Engineer: The design is a nanobody against a SAM-dependent methyltransferase from Rhodococcus.

The target sequence is MDAHEWDLRYREEVPAPGSAPDPDVVEFVTALPAGRALDLGCGAGRHALWLALHAWQVHAVDFSTSALAAAVRAASPLPRATRDRLTWVDADVTTVEYRPEYDLVLVCDLHLLPESRRGLLRRAAGALRPGGTLIARTETIREEETGTHGSPCTPEELADDVRDLVTIVASRPASVETPAGIAGTGPHQPRAGALLVAFRRSVGS

The starting nanobody is QVQLVESGGGLVQVGGSLRLSCVVSGSIDSYSSLGWYRQAPGKRREMVADINPRGPEFYAGSVKGRFTISRDNAKKTSYLQMNNVKPEDTGVYYCRLLQDDIYWGQGTQVTVSS

In silico complex, binder last:
Amino acid sequence: MDAHEWDLRYREEVPAPGSAPDPDVVEFVTALPAGRALDLGCGAGRHALWLALHAWQVHAVDFSTSALAAAVRAASPLPRATRDRLTWVDADVTTVEYRPEYDLVLVCDLHLLPESRRGLLRRAAGALRPGGTLIARTETIREEETGTHGSPCTPEELADDVRDLVTIVASRPASVETPAGIAGTGPHQPRAGALLVAFRRSVGS
Amino acid sequence: QVQLVESGGGLVQVGGSLRLSCVVSGSIDSYSSLGWYRQAPGKRREMVADINPRGPEFYAGSVKGRFTISRDNAKKTSYLQMNNVKPEDTGVYYCRLLQDDIYWGQGTQVTVSS
Repeated sequence: MDAHEWDLRYREEVPAPGSAPDPDVVEFVTALPAGRALDLGCGAGRHALWLALHAWQVHAVDFSTSALAAAVRAASPLPRATRDRLTWVDADVTTVEYRPEYDLVLVCDLHLLPESRRGLLRRAAGALRPGGTLIARTETIREEETGTHGSPCTPEELADDVRDLVTIVASRPASVETPAGIAGTGPHQPRAGALLVAFRRSVGS
Repeated sequence: QVQLVESGGGLVQVGGSLRLSCVVSGSIDSYSSLGWYRQAPGKRREMVADINPRGPEFYAGSVKGRFTISRDNAKKTSYLQMNNVKPEDTGVYYCRLLQDDIYWGQGTQVTVSS
């Protein structure tokens, strides 16, 4: 099933327009066989819901009670089989123990300082089965959102956090989401975040 | 109306054991998540353990190996077995149900004394 066919079927089942999954996530996940996914920092569930609609068993973790309540409500009209594939955990993603059993781990919309980001990414890589895929993406950054340091995480900095644990597939600027029919040609466009896609090599093969 | 009632809290000696129970009254869905959270004085409420209807269980790193969460779906009950308790386990323990919304119990006090 290609991404276009996926989007057509997905469109009728998506709870709300603002809950669309990240295009980078769709691009890389569509090539994977469905399995067990861990969504770290899932927010209101845009990726978790999309994954569950596409046959993934999803464990979604976020520390925001209000975001998870919104995610649960967004899931309520979905088919029972889809809802049964979703597990929501209200926790700080850095405090939960993750077993190395996931085929896919998502770490999207990062807001962490470098040391905490490195720690979380290394825990995320450790949650993968051999051959599992890690997708990490920092959020699109505006100057007022970067704090006093002012520098967004670069693709190379993101890759460096896990380079010794994974084989890197992509390390580049994240795709910028632009509303339909509006070109991103203005002088004050949001800065793209960093994207990392990597996999954990199979042991002993 | 969904309601959660915790029981089993109390005073326990360091290194001892305690079992908490949470009974859900009302409707519980097949996809529901049952969890235990705790709040120490002056700190934020934190996840201790969570379990979905078919497993797996999730644990905070601070309690893994010492605490075990389980559920009895027929009785609509979640259990938290607390072994080898430490002073930092002191706090109010809340049962949580996550399904069509988030439901909290009133909490049960656990106090670990040396």

How does it sit?

Analyst: Numbering runs sequentially along each chain, not by an antibody scheme. The binder's CDR2 lies across target strand residues His59, Thr87 and Val89, while CDR3 reaches a helix at Thr65, Ala69 and Val72. CDR1 meets target Arg83 and Asp84, and the framework meets Asp90, Ala91 and the loop from Thr95 to Glu97. All structures and binding changes here are computed predictions, not observations.

Engineer: The first trial is N52P in CDR2, where the asparagine hydrogen-bonds to target Thr87 and rests against it.

Analyst: Predicted binding is improved, so this becomes the incumbent, the design that later mutations build on and are compared with. Proline keeps the Thr87 contact without the hydrogen bond, and binder Asp50 now meets target Val89. A stiffer loop may outweigh the lost bond.

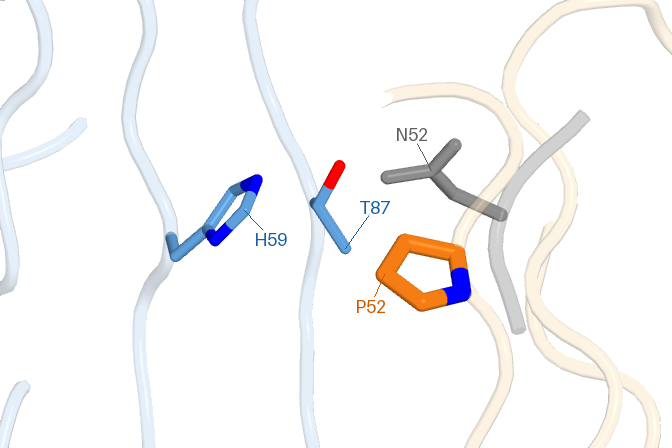
N52P beside target His59 and Thr87, with the old side chain gray, the new one orange and target residues blue. Here and below, any dashes link polar atoms that lie close in one sampled model; the text goes by what most predictions agree on, which may be fewer bonds.

Engineer: What about D100W in CDR3? The aspartate only grazes target Val72.

Analyst: It is predicted to be damaging and is dropped. Tryptophan also just grazes Val72, so it may add exposed hydrophobic surface for nothing.

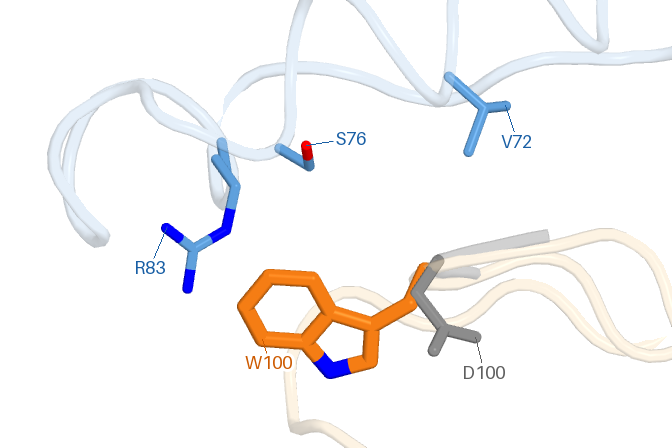
D100W with target Val72, Ser76 and Arg83.

Engineer: R54S changes a CDR2 residue whose backbone hydrogen-bonds to target His59.

Analyst: Predicted binding is essentially unchanged, and Arg54 stays. Serine keeps that bond, which needs no particular side chain. Binder Tyr31 gains a hydrogen bond to target Arg83 and Pro52 reaches His59, without net benefit.

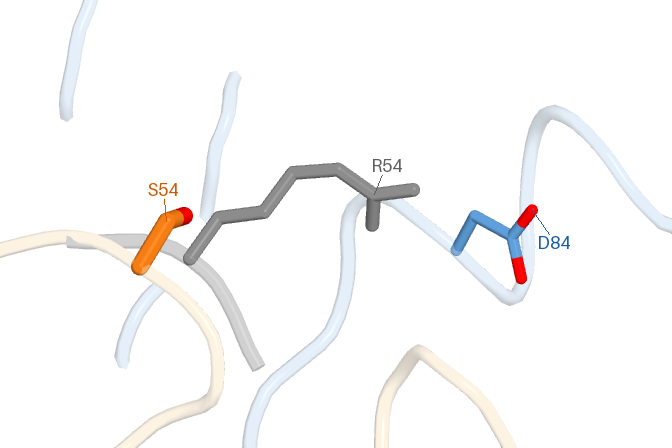
R54S with target Asp84.

Engineer: And F58N? This CDR2 phenylalanine lies against target His59, Val89, Val96 and Tyr98.

Analyst: Predicted affinity decreases sharply, and the incumbent stands. The binder can no longer be placed reliably on the target. A small polar amide probably cannot replace a ring covering this largely nonpolar patch.

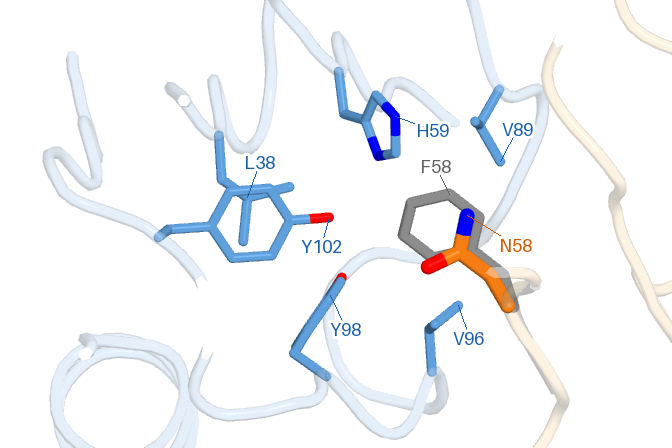
F58N amid target Leu38, His59, Val89, Val96 and Tyr98.

Engineer: Next come D50E and E57D in CDR2. Asp50 contacts target Val89, and Glu57 forms a salt bridge with target Arg99.

Analyst: The pair gives a large predicted gain and enters the incumbent. Both new residues merely brush their old partners. Elsewhere, binder Pro52 reaches target His59, Pro56 meets target Tyr102, and Arg44 hydrogen-bonds to the target's Phe63 backbone, while Leu98 leaves Val72. The binder may settle differently, but neither mutation can be credited alone.

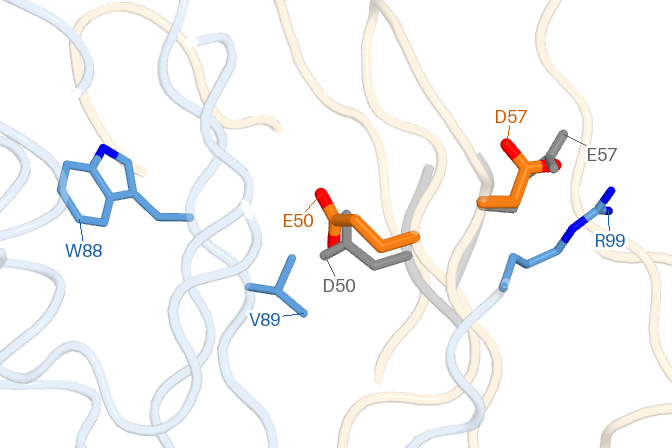
D50E and E57D with target Trp88, Val89 and Arg99.

Engineer: How do P56W and D101Y fare? Pro56 in CDR2 nestles among target Arg36, His59, Arg99, Glu101 and Tyr102, while Asp101 in CDR3 skims Val72.

Analyst: They are expected to reduce affinity greatly, so neither is kept. Trp56 hydrogen-bonds to target Tyr102 but misses His59, and Tyr101 still only skims Val72. Binder Pro52 also loses His59, and Phe58 loses target Leu38. Replacing the compact proline may unseat CDR2, though either mutation could contribute.

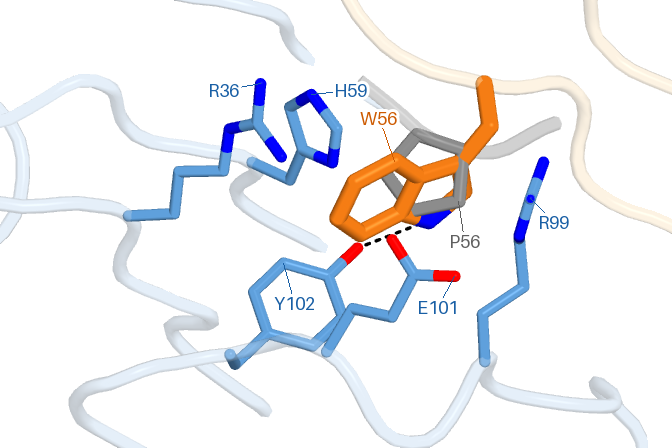
P56W among target Arg36, His59, Arg99, Glu101 and Tyr102.

Engineer: P56D changes the same proline, together with L98I in CDR3, where the leucine touches target Thr87 and Trp88.

Analyst: The predicted loss is large, and both are discarded. Asp56 forms a salt bridge with target Arg99, but sits near the like-charged Glu101 and gives up Arg36, His59 and Tyr102. Ile98 touches target Val72 and Trp88. Proline's shape may again be missed, although its effect is not isolated.

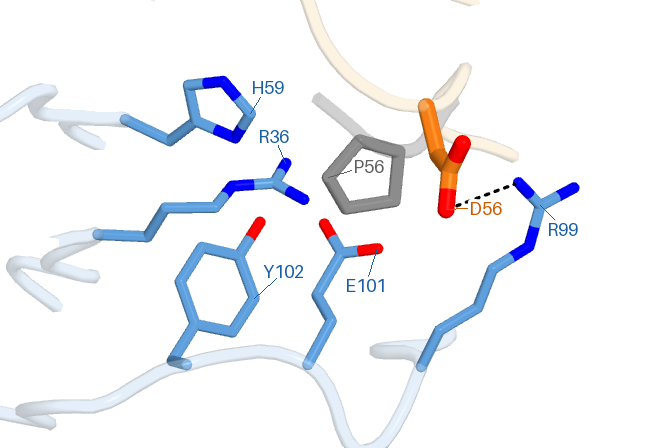
P56D among target Arg36, His59, Arg99, Glu101 and Tyr102.

Engineer: Now E50T with I102F. Glu50 brushes target Val89, and Ile102 in CDR3 rests on target Val72.

Analyst: This is predicted to be advantageous, and both join the incumbent. Thr50 fits against Val89, and Phe102 spreads over Thr65, Leu68, Ala69 and Val72 of the helix. Binder Arg96 gains a salt bridge with target Asp90, while Arg44 leaves Phe63 and Tyr31 leaves Asp84. Better nonpolar packing at either site could explain the gain.

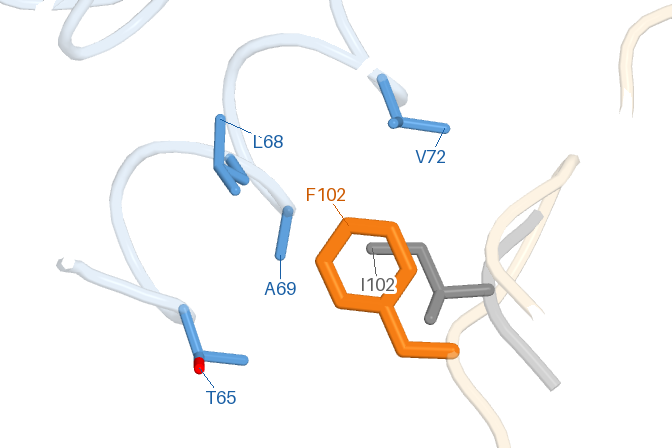
I102F against target Thr65, Leu68, Ala69 and Val72.

Engineer: What of T50L with F58Y? Thr50 touches target Val89, and Phe58 now covers target Leu38, His59, Val89, Val96 and Tyr98.

Analyst: Predicted binding is greatly reduced, so the incumbent holds. Leu50 keeps Val89. Tyr58 hydrogen-bonds to target His59 and Tyr102 but loses Leu38 and Tyr98. Its hydroxyl may fit poorly here, though the leucine could share the blame.

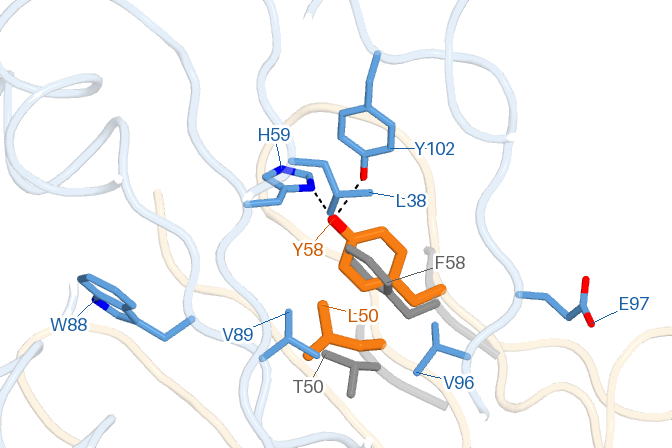
T50L and F58Y with target Leu38, His59, Val89, Val96 and Tyr102.

Engineer: R96Y and F102Y are both in CDR3. Arg96 pairs with target Asp90, and Phe102 covers the helix from Thr65 to Val72.

Analyst: They are predicted to be very damaging and are left out. Tyr96 finds no stable partner. The binder's Tyr102 hydrogen-bonds to Asp90 and keeps most of the helix, but not Val72. That bond may be a poor substitute for the salt bridge.

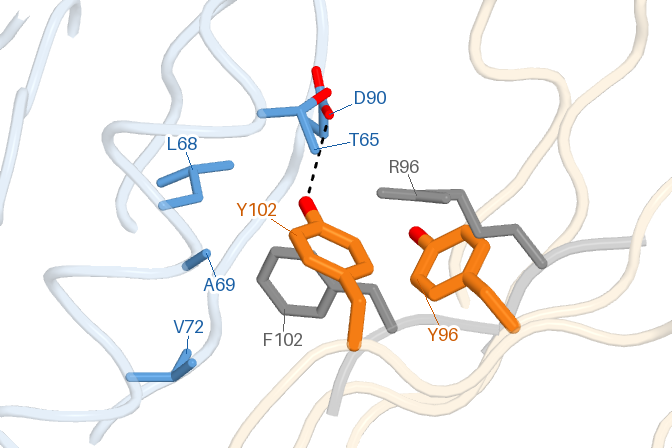
R96Y and F102Y with target Thr65, Leu68, Ala69, Val72 and Asp90.

Engineer: Then P53Y with F102L? Pro53 in CDR2 lightly touches target Thr87, and Phe102 lies along that same helix.

Analyst: Predicted affinity decreases steeply, and neither is retained. Tyr53 makes no lasting contact, and Leu102 reaches only target Thr65. Binder Arg54 loses its hydrogen bonds to target His59 and Asp84. Both a disturbed CDR2 and thinner helix coverage are plausible causes.

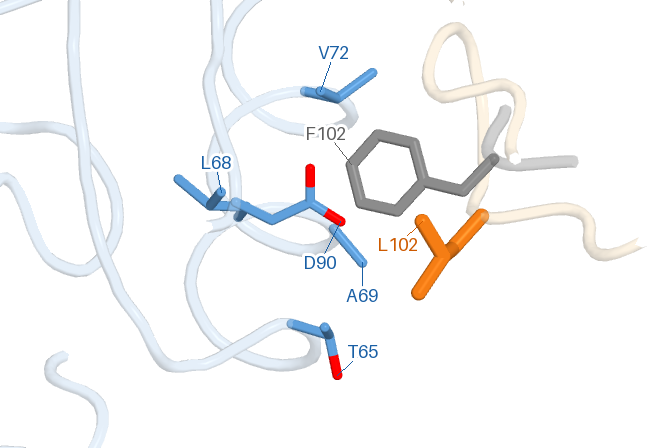
F102L with target Thr65, Leu68, Ala69, Val72 and Asp90.

Engineer: L98W comes alone, replacing a leucine that leans on target Trp88.

Analyst: It is predicted to be tolerated, with no clear gain, so Leu98 remains. Tryptophan keeps Trp88 and adds target Val72, while binder Phe102 loses Ala69. Those changes may roughly cancel.

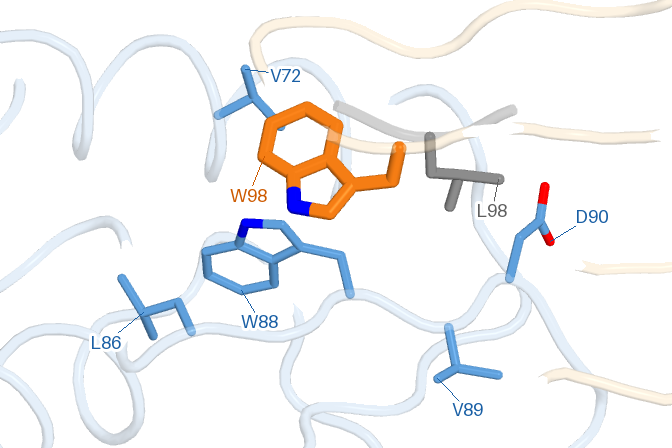
L98W with target Val72, Leu86, Trp88, Val89 and Asp90.

Engineer: What happens with D57Y and F58Y? Asp57 is at the edge of target Arg99, and Phe58 occupies its patch around Val89.

Analyst: A large predicted loss leaves the incumbent in place. Tyr57 has no consistent contact, and binder Pro56 loses Arg99. Tyr58 again hydrogen-bonds to target His59 and Tyr102 while losing Leu38. That repetition casts suspicion on the hydroxyl, but F58Y never appears alone.

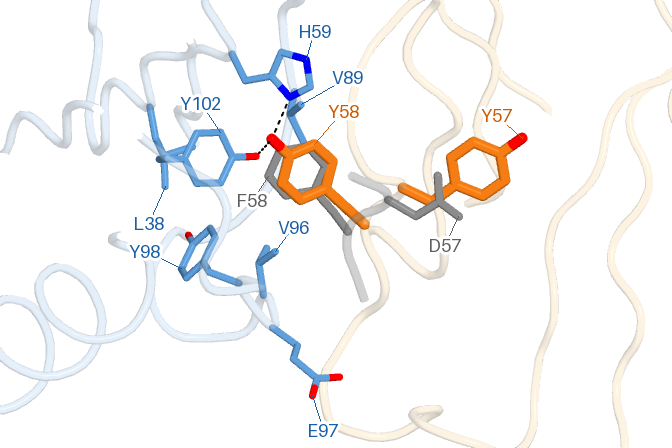
D57Y and F58Y with target Leu38, His59, Val89, Val96 and Tyr98.

Engineer: Consider G55A and F102M. Gly55 in CDR2 skirts target Arg36 and His59, and Phe102 spans Thr65 to Val72.

Analyst: These are expected to reduce affinity substantially and are not adopted. Ala55 touches target His59 and Thr87, but binder Pro52 and Arg54 lose His59. Met102 touches target Asp90 and, of the helix, only Thr65. The added methyl may crowd the turn, and methionine may lack the ring's breadth.

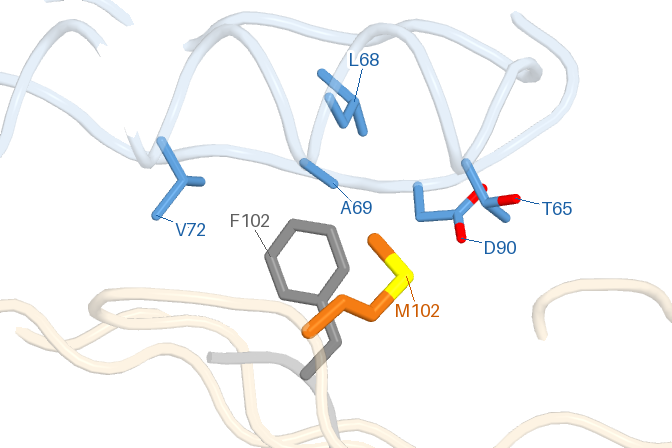
F102M with target Thr65, Leu68, Ala69, Val72 and Asp90.

Engineer: And F58K with Y59S in CDR2? Phe58 sits on its patch around target Val89, and Tyr59 shares a backbone hydrogen bond with target Glu97.

Analyst: Predicted binding is severely reduced, and the pair is rejected. No dependable bound arrangement emerges. A charge on that nonpolar patch is a likely cause, consistent with F58N, though Y59S may contribute.

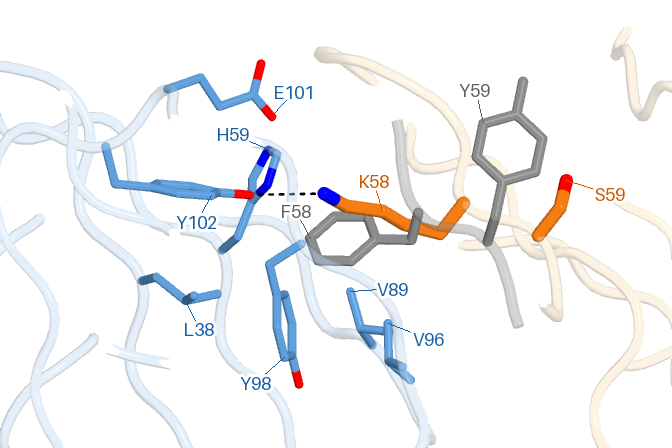
F58K and Y59S with target Leu38, His59, Val89, Val96 and Tyr98.

Engineer: Which design is best overall?

Analyst: The incumbent, carrying D50T, N52P, E57D and I102F relative to the start. Its predicted binding is greatly improved, and its interface is modelled with confidence.

Its sequence is QVQLVESGGGLVQVGGSLRLSCVVSGSIDSYSSLGWYRQAPGKRREMVATIPPRGPDFYAGSVKGRFTISRDNAKKTSYLQMNNVKPEDTGVYYCRLLQDDFYWGQGTQVTVSS

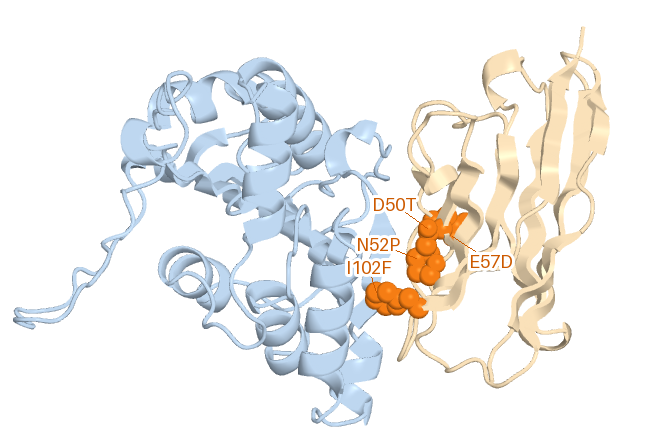
The whole final complex, with the target pale blue, the binder pale orange and side chains that differ from the start as orange spheres.

Engineer: So what does this target want from a binder?

Analyst: The predictions favor nonpolar rings on two patches: binder Phe58 on the surface around target Leu38, His59, Val89 and Val96, and binder Phe102 along the helix from Thr65 to Val72. They favor a compact CDR2, with Pro52 and Pro56 against target His59, Thr50 against Val89, and Pro53, Gly55 and Asp57 retained. Binder Arg96 supplies a positive charge for target Asp90, while Tyr37, Met47 and the backbones of Tyr59 and Gly61 hold the stretch from Asp90 to Glu97. Binder position 54 accepts serine and 98 accepts tryptophan.

They disfavor polar or charged side chains at binder position 58, smaller aliphatic ones at 102, and aromatic bulk where it finds little to touch, as at 100. A new hydrogen bond or salt bridge does not guarantee a predicted gain when packing is lost. The support is most direct for Pro52 and Phe58, since most other preferences come from paired mutations.